A surface that mixes hydrophobic side chains with charged and polar ones poses a chemical problem: a binder must cover the oily parts while leaving each polar group either a partner or access to water. Our example is a largely helical site on a MobC family plasmid mobilization relaxosome protein from an unclassified Reichenbachiella.

Target sequence: MARPRINKEKLRSKVLTFRCSDIDAKEIRKYCDLHKIGLLDLILIGIKRSKPSHISYPIMKGIKSDLYRIGNNLNQISKALNSGSNTARFAAIARIKELRELKDQLDRINQQIK

The starting design is a 69-residue minibinder that lays two helices against this site.

Starting sequence: MSEEEKYAERIERAARMFKSMFKEFDESEDSDDDSSSSSYRKFVKSLDKMREKLSETIDVLEELEEEEE

Folding the sequences together gives this model.
């Protein structure tokens, strides 16, 4: 009887299962032992915070992909403007729409990780 | 300097800064031996800086777009 106040909504009647590597399992146990915190409480704290301790792998890959495409877009725009031709200038302007879309994606992702 | 040379120079500087920040961002992720919270904070700060630079660059590009009519 370690928990003094349990109503039906807070009753721990569900089981969650997942697989993890031996390295990850060791790190989780080490952290929980060091900080005297249970795994469930650690997960719930992470959910409640606006700043998670880790960026999920899919989100990180998405951010890197967007940043790479932004860099490539900026390089192409710079090359076009340095060429001095009107054709190159029109090509640079056509890139502005793509750059805006990439920025909007990055802004949405940034809101998710704040 | 002409207006076009000013725009090209500003965009080139922005592109160089963005590439430098992205390189530091990518290298810091590869060599991170620190706690995850320290790496997370560095990542968020780097991302904020890149977003700010990108916003400035888009403002310059929008000025160029308006000139085209």
């Amino acid at each position: 009887m370690a928990r003094p106040r349990i109503n039906k909504e807070k009753l721990r009647s569900k089981v969650l299962t997942f697989r993890c590597s031996d390295i990850d399992a060791k790190e989780i146990r080490k952290y929980c032992d060091l900080h005297k915190i249970g795994l469930l409480d650690l997960i719930l704290i992470g959910i409640k915070r606006s700043k998670p301790s880790h960026i999920s792998y899919p989100i990180m890959k998405g951010i890197k992909s967007d940043l790479y495409r932004i860099g490539n877009n900026l390089n192409q725009i710079s090359k076009a403007l340095n060429s001095g031709s009107n054709t190159a200038r029109f090509a640079a302007i056509a890139r502005i729409k793509e750059l805006r879309e990439l920025k909007d994606q990055l802004d949405r992702i940034n809101q998710q990780i704040k | 300097m002409s207006e076009e040379e000013k725009y090209a120079e500003r965009i080139e500087r922005a592109a160089r800064m963005f590439k430098s920040m992205f390189k530091e961002f990518d290298e810091s992720e590869d060599s991170d031996d620190d706690s995850s919270s320290s790496s997370y904070r560095k990542f968020v700060k780097s991302l904020d800086k890149m977003r700010e630079k990108l916003s400035e660059t888009i403002d310059v590009l929008e000025e160029l777009e308006e000139e085209e009519e």

All structures and binding outcomes here are computed, and none has been measured. Each candidate is made from, and compared with, the best design so far, called the baseline. Substitutions always refer to the binder.

Candidate 1 makes F22L in helix 1, where the phenylalanine only grazes target K64 and L67. The modelled interaction gets weaker, and the binder has no reliable placement. The ring may matter more than its light contacts suggest.

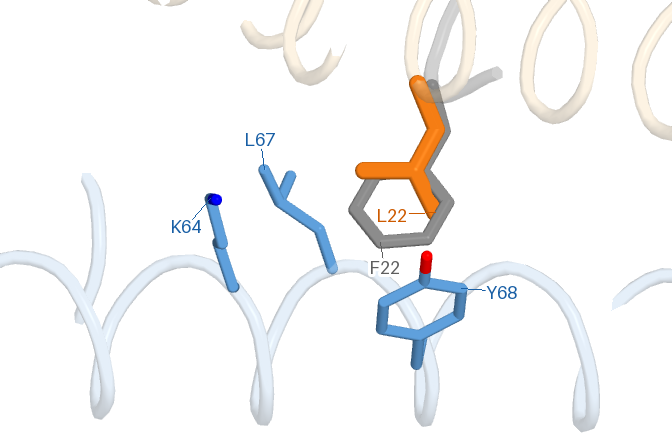
F22L near target K64, L67 and Y68, with the old side chain in gray, the new one in orange and target residues in blue. The close-ups each come from a single predicted structure, whose polar contacts are dashed; the discussion ignores those that don't recur across predictions.

Candidate 2 combines A8G, F25Y and E29L. Binder A8 touches target L81, F25 meets target K64 and L67, and E29 lies against target M60 while forming a salt bridge with K64. The result is a weaker modelled interaction with no dependable pose, and the cause cannot be assigned to one substitution.

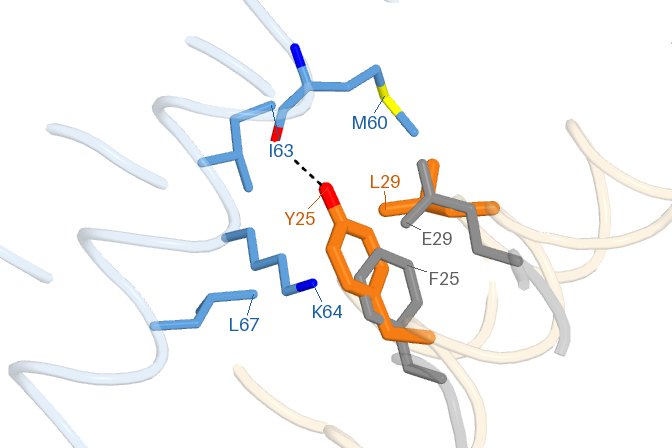
F25Y and E29L beside target M60, I63, K64 and L67.

Candidate 3 places S35D in a binder loop, at a residue with no persistent target contact. The modelled interaction is essentially unchanged, so the baseline stays. The aspartate finds no partner either, and probably faces water.

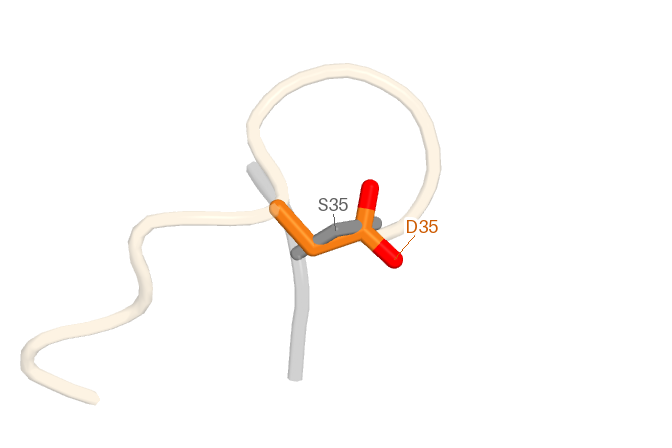
S35D, with no target residue near enough to draw.

Candidate 4 carries A15I, D26Q, E29F and L47A. Binder A15 rests on target L74, D26 and E29 both pair with target K64, and L47 contacts target L106 and N110. The modelled interaction becomes far weaker, leaving the pose uncertain. Crowding at position 15, lost charge pairing and a cavity at 47 are all plausible causes.

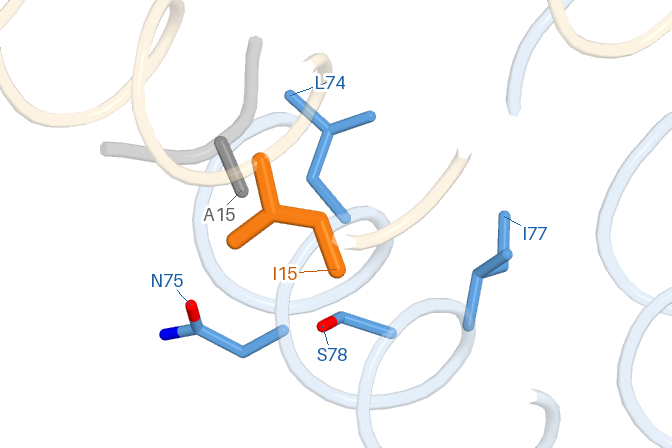
A15I laid onto the baseline pose, with target L74, N75, I77 and S78.

In candidate 5, L54D replaces a helix 2 leucine that sits against target I70 and K103. This greatly weakens the modelled interaction. No trustworthy pose emerges, but the likely cost is twofold: hydrophobic packing disappears, and a carboxylate would have to shed water beside an isoleucine. A nearby lysine does not guarantee a good home for an acid.

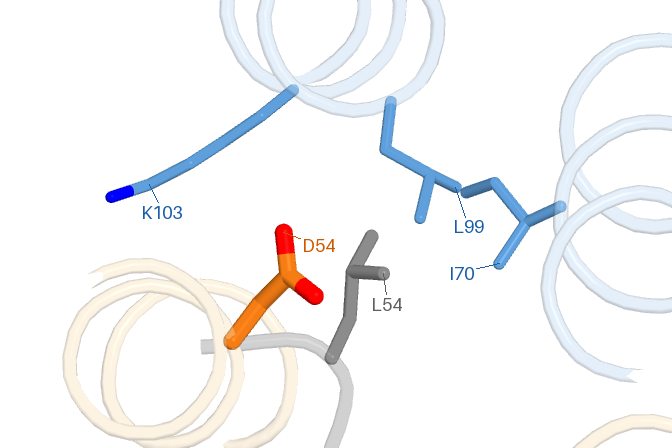
L54D with target I70, L99 and K103.

Candidate 6 brings together E29D, S55D, E62F and L64V. Binder E29 and E62 form salt bridges with target K64 and R100 respectively, S55 brushes target K103, and L64 covers target L81. The modelled interaction is much weaker and the placement unresolved. Losing the acid opposite target R100 may contribute, as may the shorter reach at positions 29 and 64.

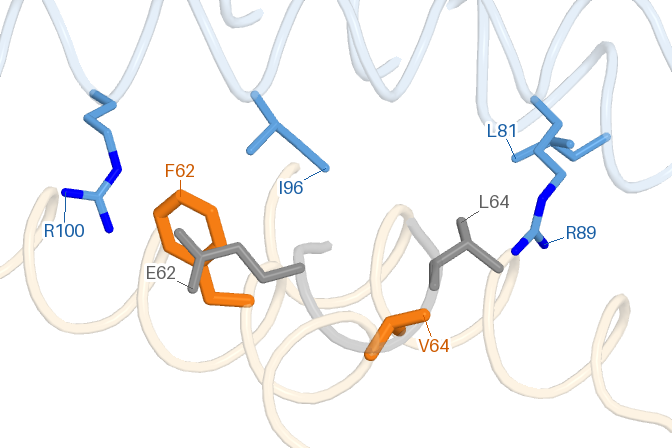
E62F and L64V with target L81, R89, I96 and R100.

Candidate 7 makes E12L, L47I, D48N and L64I. Binder E12 skims target S78 and N82, and D48 skims target N110 and K114; L47 lies on target L106 and N110, and L64 on target L81. A far weaker modelled interaction follows, without a settled pose. Isoleucine branches closer to the backbone than leucine and may fit differently, though the two lost acids confound that reading.

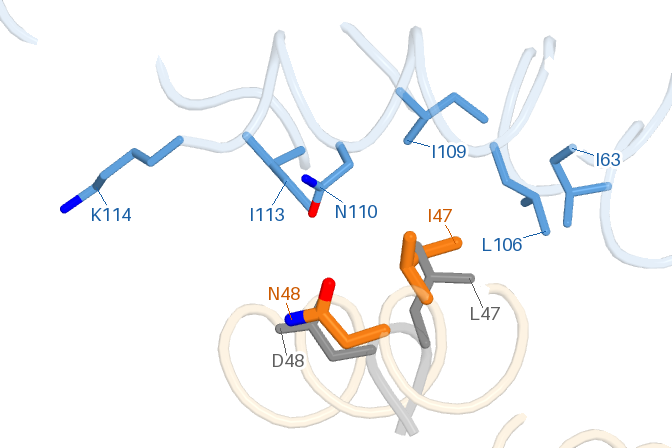
L47I and D48N among target I63, L106, I109, N110, I113 and K114.

Candidate 8 combines E5Q, A8G and L47F. Binder E5 has no regular partner, A8 touches target L81, and L47 meets target L106 and N110. The modelled interaction gets stronger, and this becomes the baseline. F47 keeps the leucine's contacts and also reaches target I63, I109 and I113. The G8 backbone hydrogen-bonds to target S78, while Q5 just brushes target N82. Better filling of a hydrophobic hollow by the ring is an appealing explanation, but its share is not isolated.

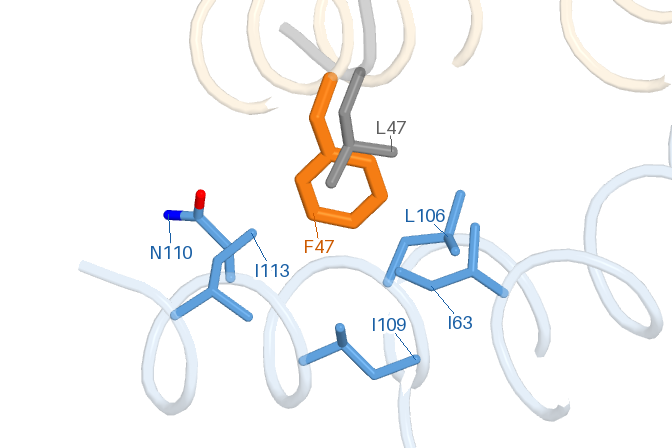
L47F among target I63, L106, I109, N110 and I113.

Candidate 9 carries I11R, F22L and E62R. In this baseline, binder I11 contacts target L74, I77 and S78, F22 lies against target K64, L67 and Y68, and E62 pairs with target R100. The modelled interaction weakens sharply, and no pose can be trusted. Probably one arginine intrudes on a hydrophobic patch while the other turns attraction into repulsion; F22L was already unfavorable alone.

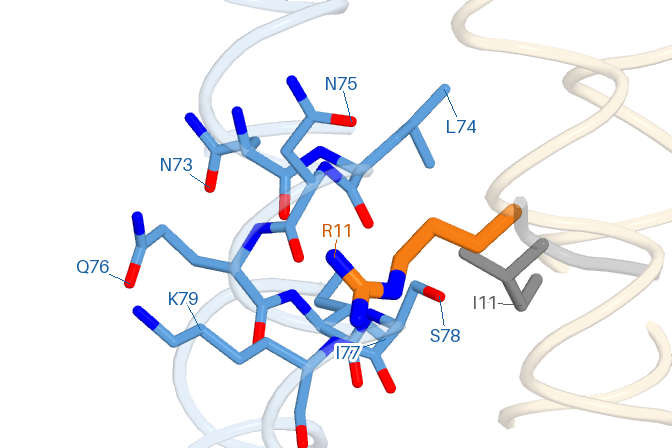
I11R laid onto the baseline pose, with target residues N73 through K79.

Candidate 10 makes G8V, F18H and F47W. Binder G8 hydrogen-bonds to target S78, F18 covers target L67, I70 and L74, and F47 occupies the hollow around target I63 and L106. Together they leave the modelled interaction far weaker and the geometry uncertain. Valine and tryptophan may be too bulky for their places, and histidine too polar for its own.

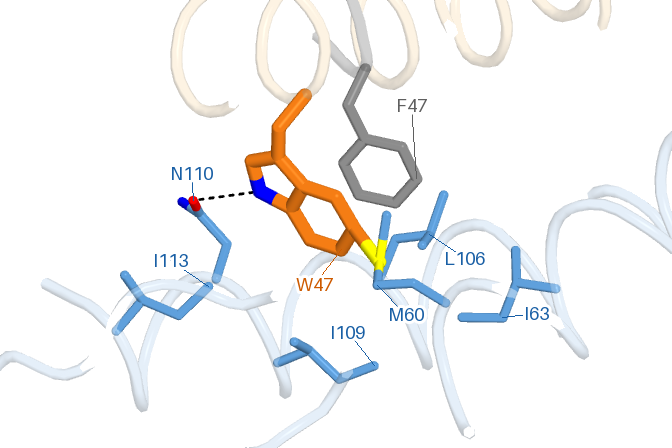
F47W with target M60, I63, L106, I109, N110 and I113.

Candidate 11 introduces E4S, R51L and I58E. Binder E4 pairs with target R89, R51 pairs with target D107 and hydrogen-bonds to N110, and I58 rests on target L99, R100 and K103. The modelled interaction gets weaker, and the binder shifts. S4 now hydrogen-bonds to the backbone of target L81, L51 takes over the former partners of I58, and E58 forms a salt bridge with target R100. Meanwhile binder I11 loses target I77, and F18 loses target I70 and L74. The new contacts apparently do not repay what is lost.

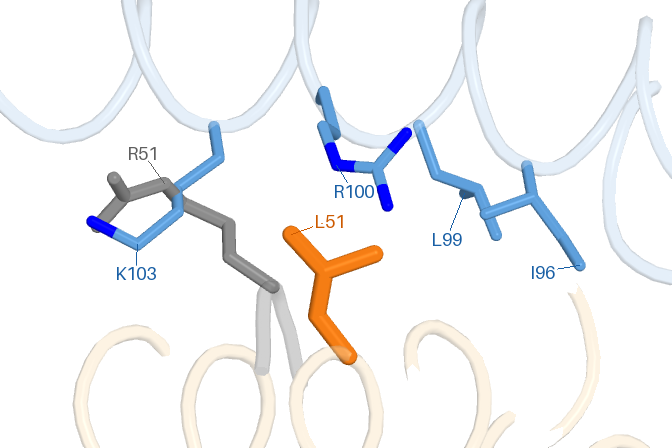
R51L with target I96, L99, R100 and K103, the old binder laid onto the new pose.

Candidate 12 consists of E4T, I11M, F43M and V44I. Binder E4 pairs with target R89, I11 contacts target L74, I77 and S78, F43 meets target I55, I63 and I113, and V44 scarcely reaches target I113. This set strengthens the modelled interaction and is carried forward. T4 hydrogen-bonds to target R89 and touches L81, M11 spans target I77, S78 and L81, M43 lies on target I55 and M60, and I44 settles against target I113. Flexible methionines and a larger residue at 44 may follow the surface better, although the gain belongs to the group.

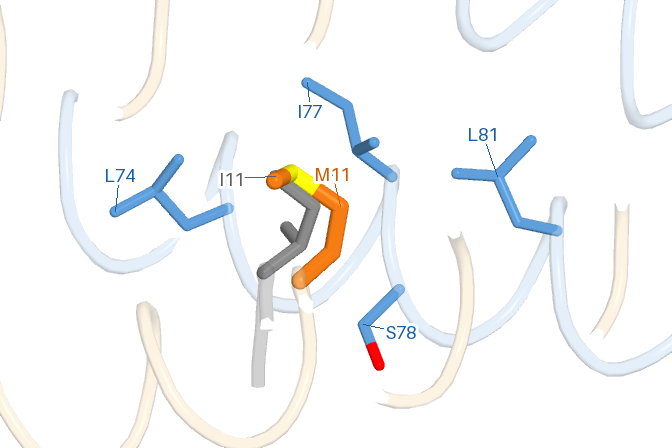
I11M with target L74, I77, S78 and L81.

Candidate 13, F47Y, adds a hydroxyl to the ring that contacts target I63, L106, N110 and I113. The modelled interaction holds about level, and the baseline keeps phenylalanine. Tyrosine preserves those contacts and adds a hydrogen bond to the backbone of target L106, which perhaps only offsets the cost of taking the hydroxyl out of water.

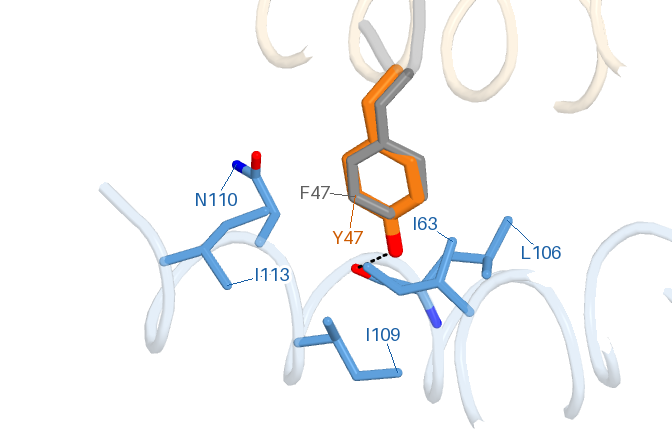
F47Y among target I63, L106, I109, N110 and I113.

Candidate 14 combines F25V, Y40V, L64W and E68Y. Binder F25 covers target M60, I63 and L67, while Y40 lies along target P52 to I55 and hydrogen-bonds to the I113 backbone. Binder L64 touches target L81 and R89, and E68 pairs with that arginine. The modelled interaction is far weaker, with no clear placement. Shrinking two rings, enlarging a leucine and removing a salt bridge could each contribute.

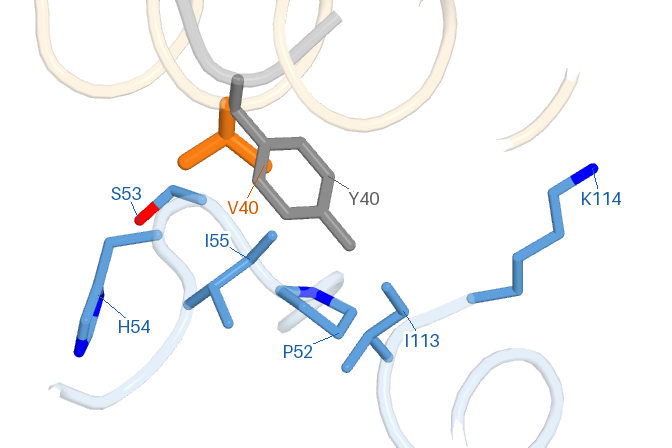
Y40V laid onto the baseline pose, with target P52 to I55, I113 and K114.

Candidate 15 makes D48W, T57V and E65W along helix 2. Binder D48 and T57 lightly touch target N110 and L74 respectively, and E65 rests against target I93 and I96. The outcome is a much weaker modelled interaction, with no reliable contacts to explain it. The tryptophans may be too large, and they remove negative charge near a basic stretch of the target.

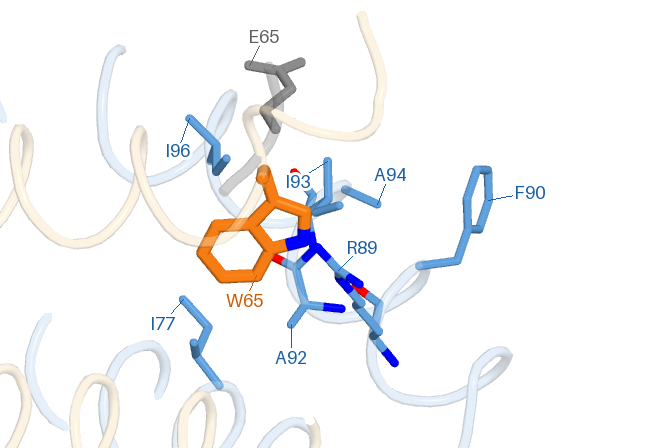
E65W laid onto the baseline pose, with target residues including R89, F90, I93 and I96.

Candidate 16 carries G8K, D26Q, Y40L and E68N. Binder G8 grazes target S78, L81 and N82, Y40 lines target P52 to I55, and D26 and E68 pair with target K64 and R89 respectively. Here the modelled interaction gets far weaker and the pose is undetermined. Neutral amides cannot replace salt bridges, which may add to crowding at position 8 and the missing ring at 40.

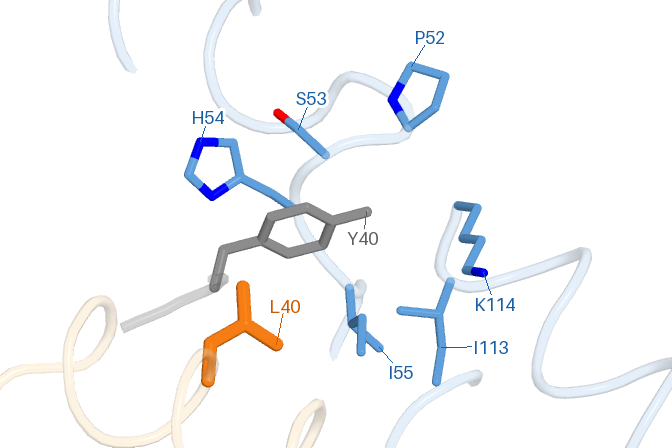
Y40L beside target P52 to I55, I113 and K114.

Candidate 17 makes F18Y, K19N and F25Y along helix 1. Binder F18 covers target L67, I70, G71 and L74, K19 has no lasting contact, and F25 meets target M60, I63 and L67. A stronger modelled interaction makes this the new baseline. Y18 and Y25 retain much of the ring packing and hydrogen-bond to the backbones of target L67 and M60 respectively, while N19 hydrogen-bonds to target N75. The group probably benefits from satisfying polar atoms around a hydrophobic patch that remains covered.

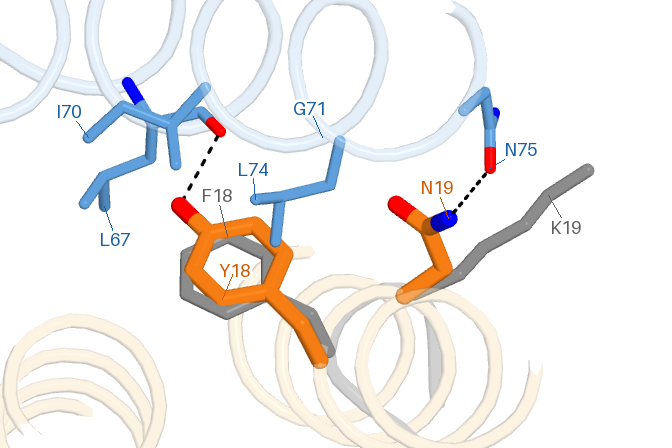
F18Y and K19N with target L67, I70, G71, L74 and N75.

Candidate 18 combines E29K, I58T and L61F. Binder E29 touches target K61 and pairs with K64, I58 lies on target L99, R100 and K103, and L61 contacts target I77 and I96. The modelled interaction weakens greatly, and no convincing pose remains. Repulsion between lysines, reduced hydrophobic contact at 58 and crowding at 61 are possible reasons.

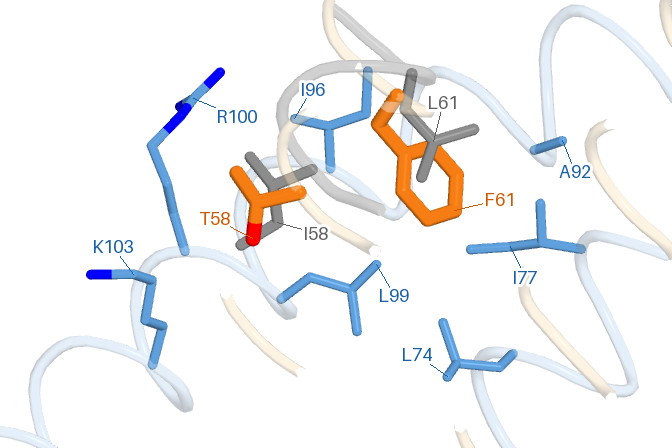
L61F and I58T laid onto the baseline pose, with target residues including I77, I96, L99, R100 and K103.

Candidate 19 makes E29L alone, replacing the glutamate that touches target K61 and pairs with K64. The modelled interaction gets stronger, and the substitution is kept. Leucine gives up the salt bridge but nestles against target Y57, M60, K61 and K64, while binder D26 still pairs with target K64. Hydrophobic contact thus seems worth more here than a second acid for the same lysine.

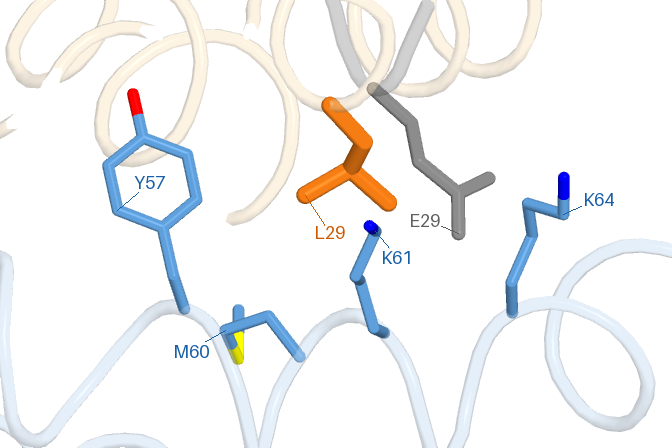
E29L with target Y57, M60, K61 and K64.

Candidate 19 is the best design overall, with a confidently predicted interface and a modelled interaction far stronger than at the start. It carries E4T, E5Q, A8G, I11M, F18Y, K19N, F25Y, E29L, F43M, V44I and L47F. Notice that these include every substitution of candidate 2, which weakened the modelled interaction: their effect evidently depends on the surrounding sequence.

Final sequence: MSETQKYGERMERAARMYNSMFKEYDESLDSDDDSSSSSYRKMIKSFDKMREKLSETIDVLEELEEEEE

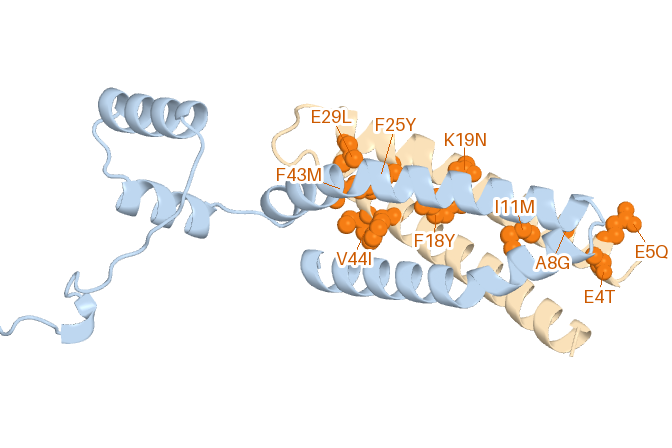
The final complex, with the target in pale blue, the binder in pale orange and side chains that differ from the start as orange spheres.

The predictions favor a continuous hydrophobic face with polar partners along its edges. On binder helix 1, that means methionine at 11, a small residue at 15, aromatic rings at 18, 22 and 25, and leucine at 29, covering the target from Y57 to L81. Tyrosines at 18 and 25, together with asparagine at 19, add hydrogen bonds. On helix 2, the favored pattern is tyrosine at 40, phenylalanine or tyrosine at 47 in the hollow by target I63 and L106, and aliphatic or methionine side chains at 43, 44, 54, 58, 61 and 64. Binder D26, E62 and E68 complement target K64, R100 and R89, and binder R51 complements target D107.

The clearest things to avoid, each tested alone, are aspartate at 54 and leucine in place of the ring at 22. Less directly, the grouped predictions argue against charge at 11 or 58, positive residues facing the target's lysines and arginines, bulky residues at 8 or 15, loss of the ring at 40, and tryptophans along the helix 2 interface.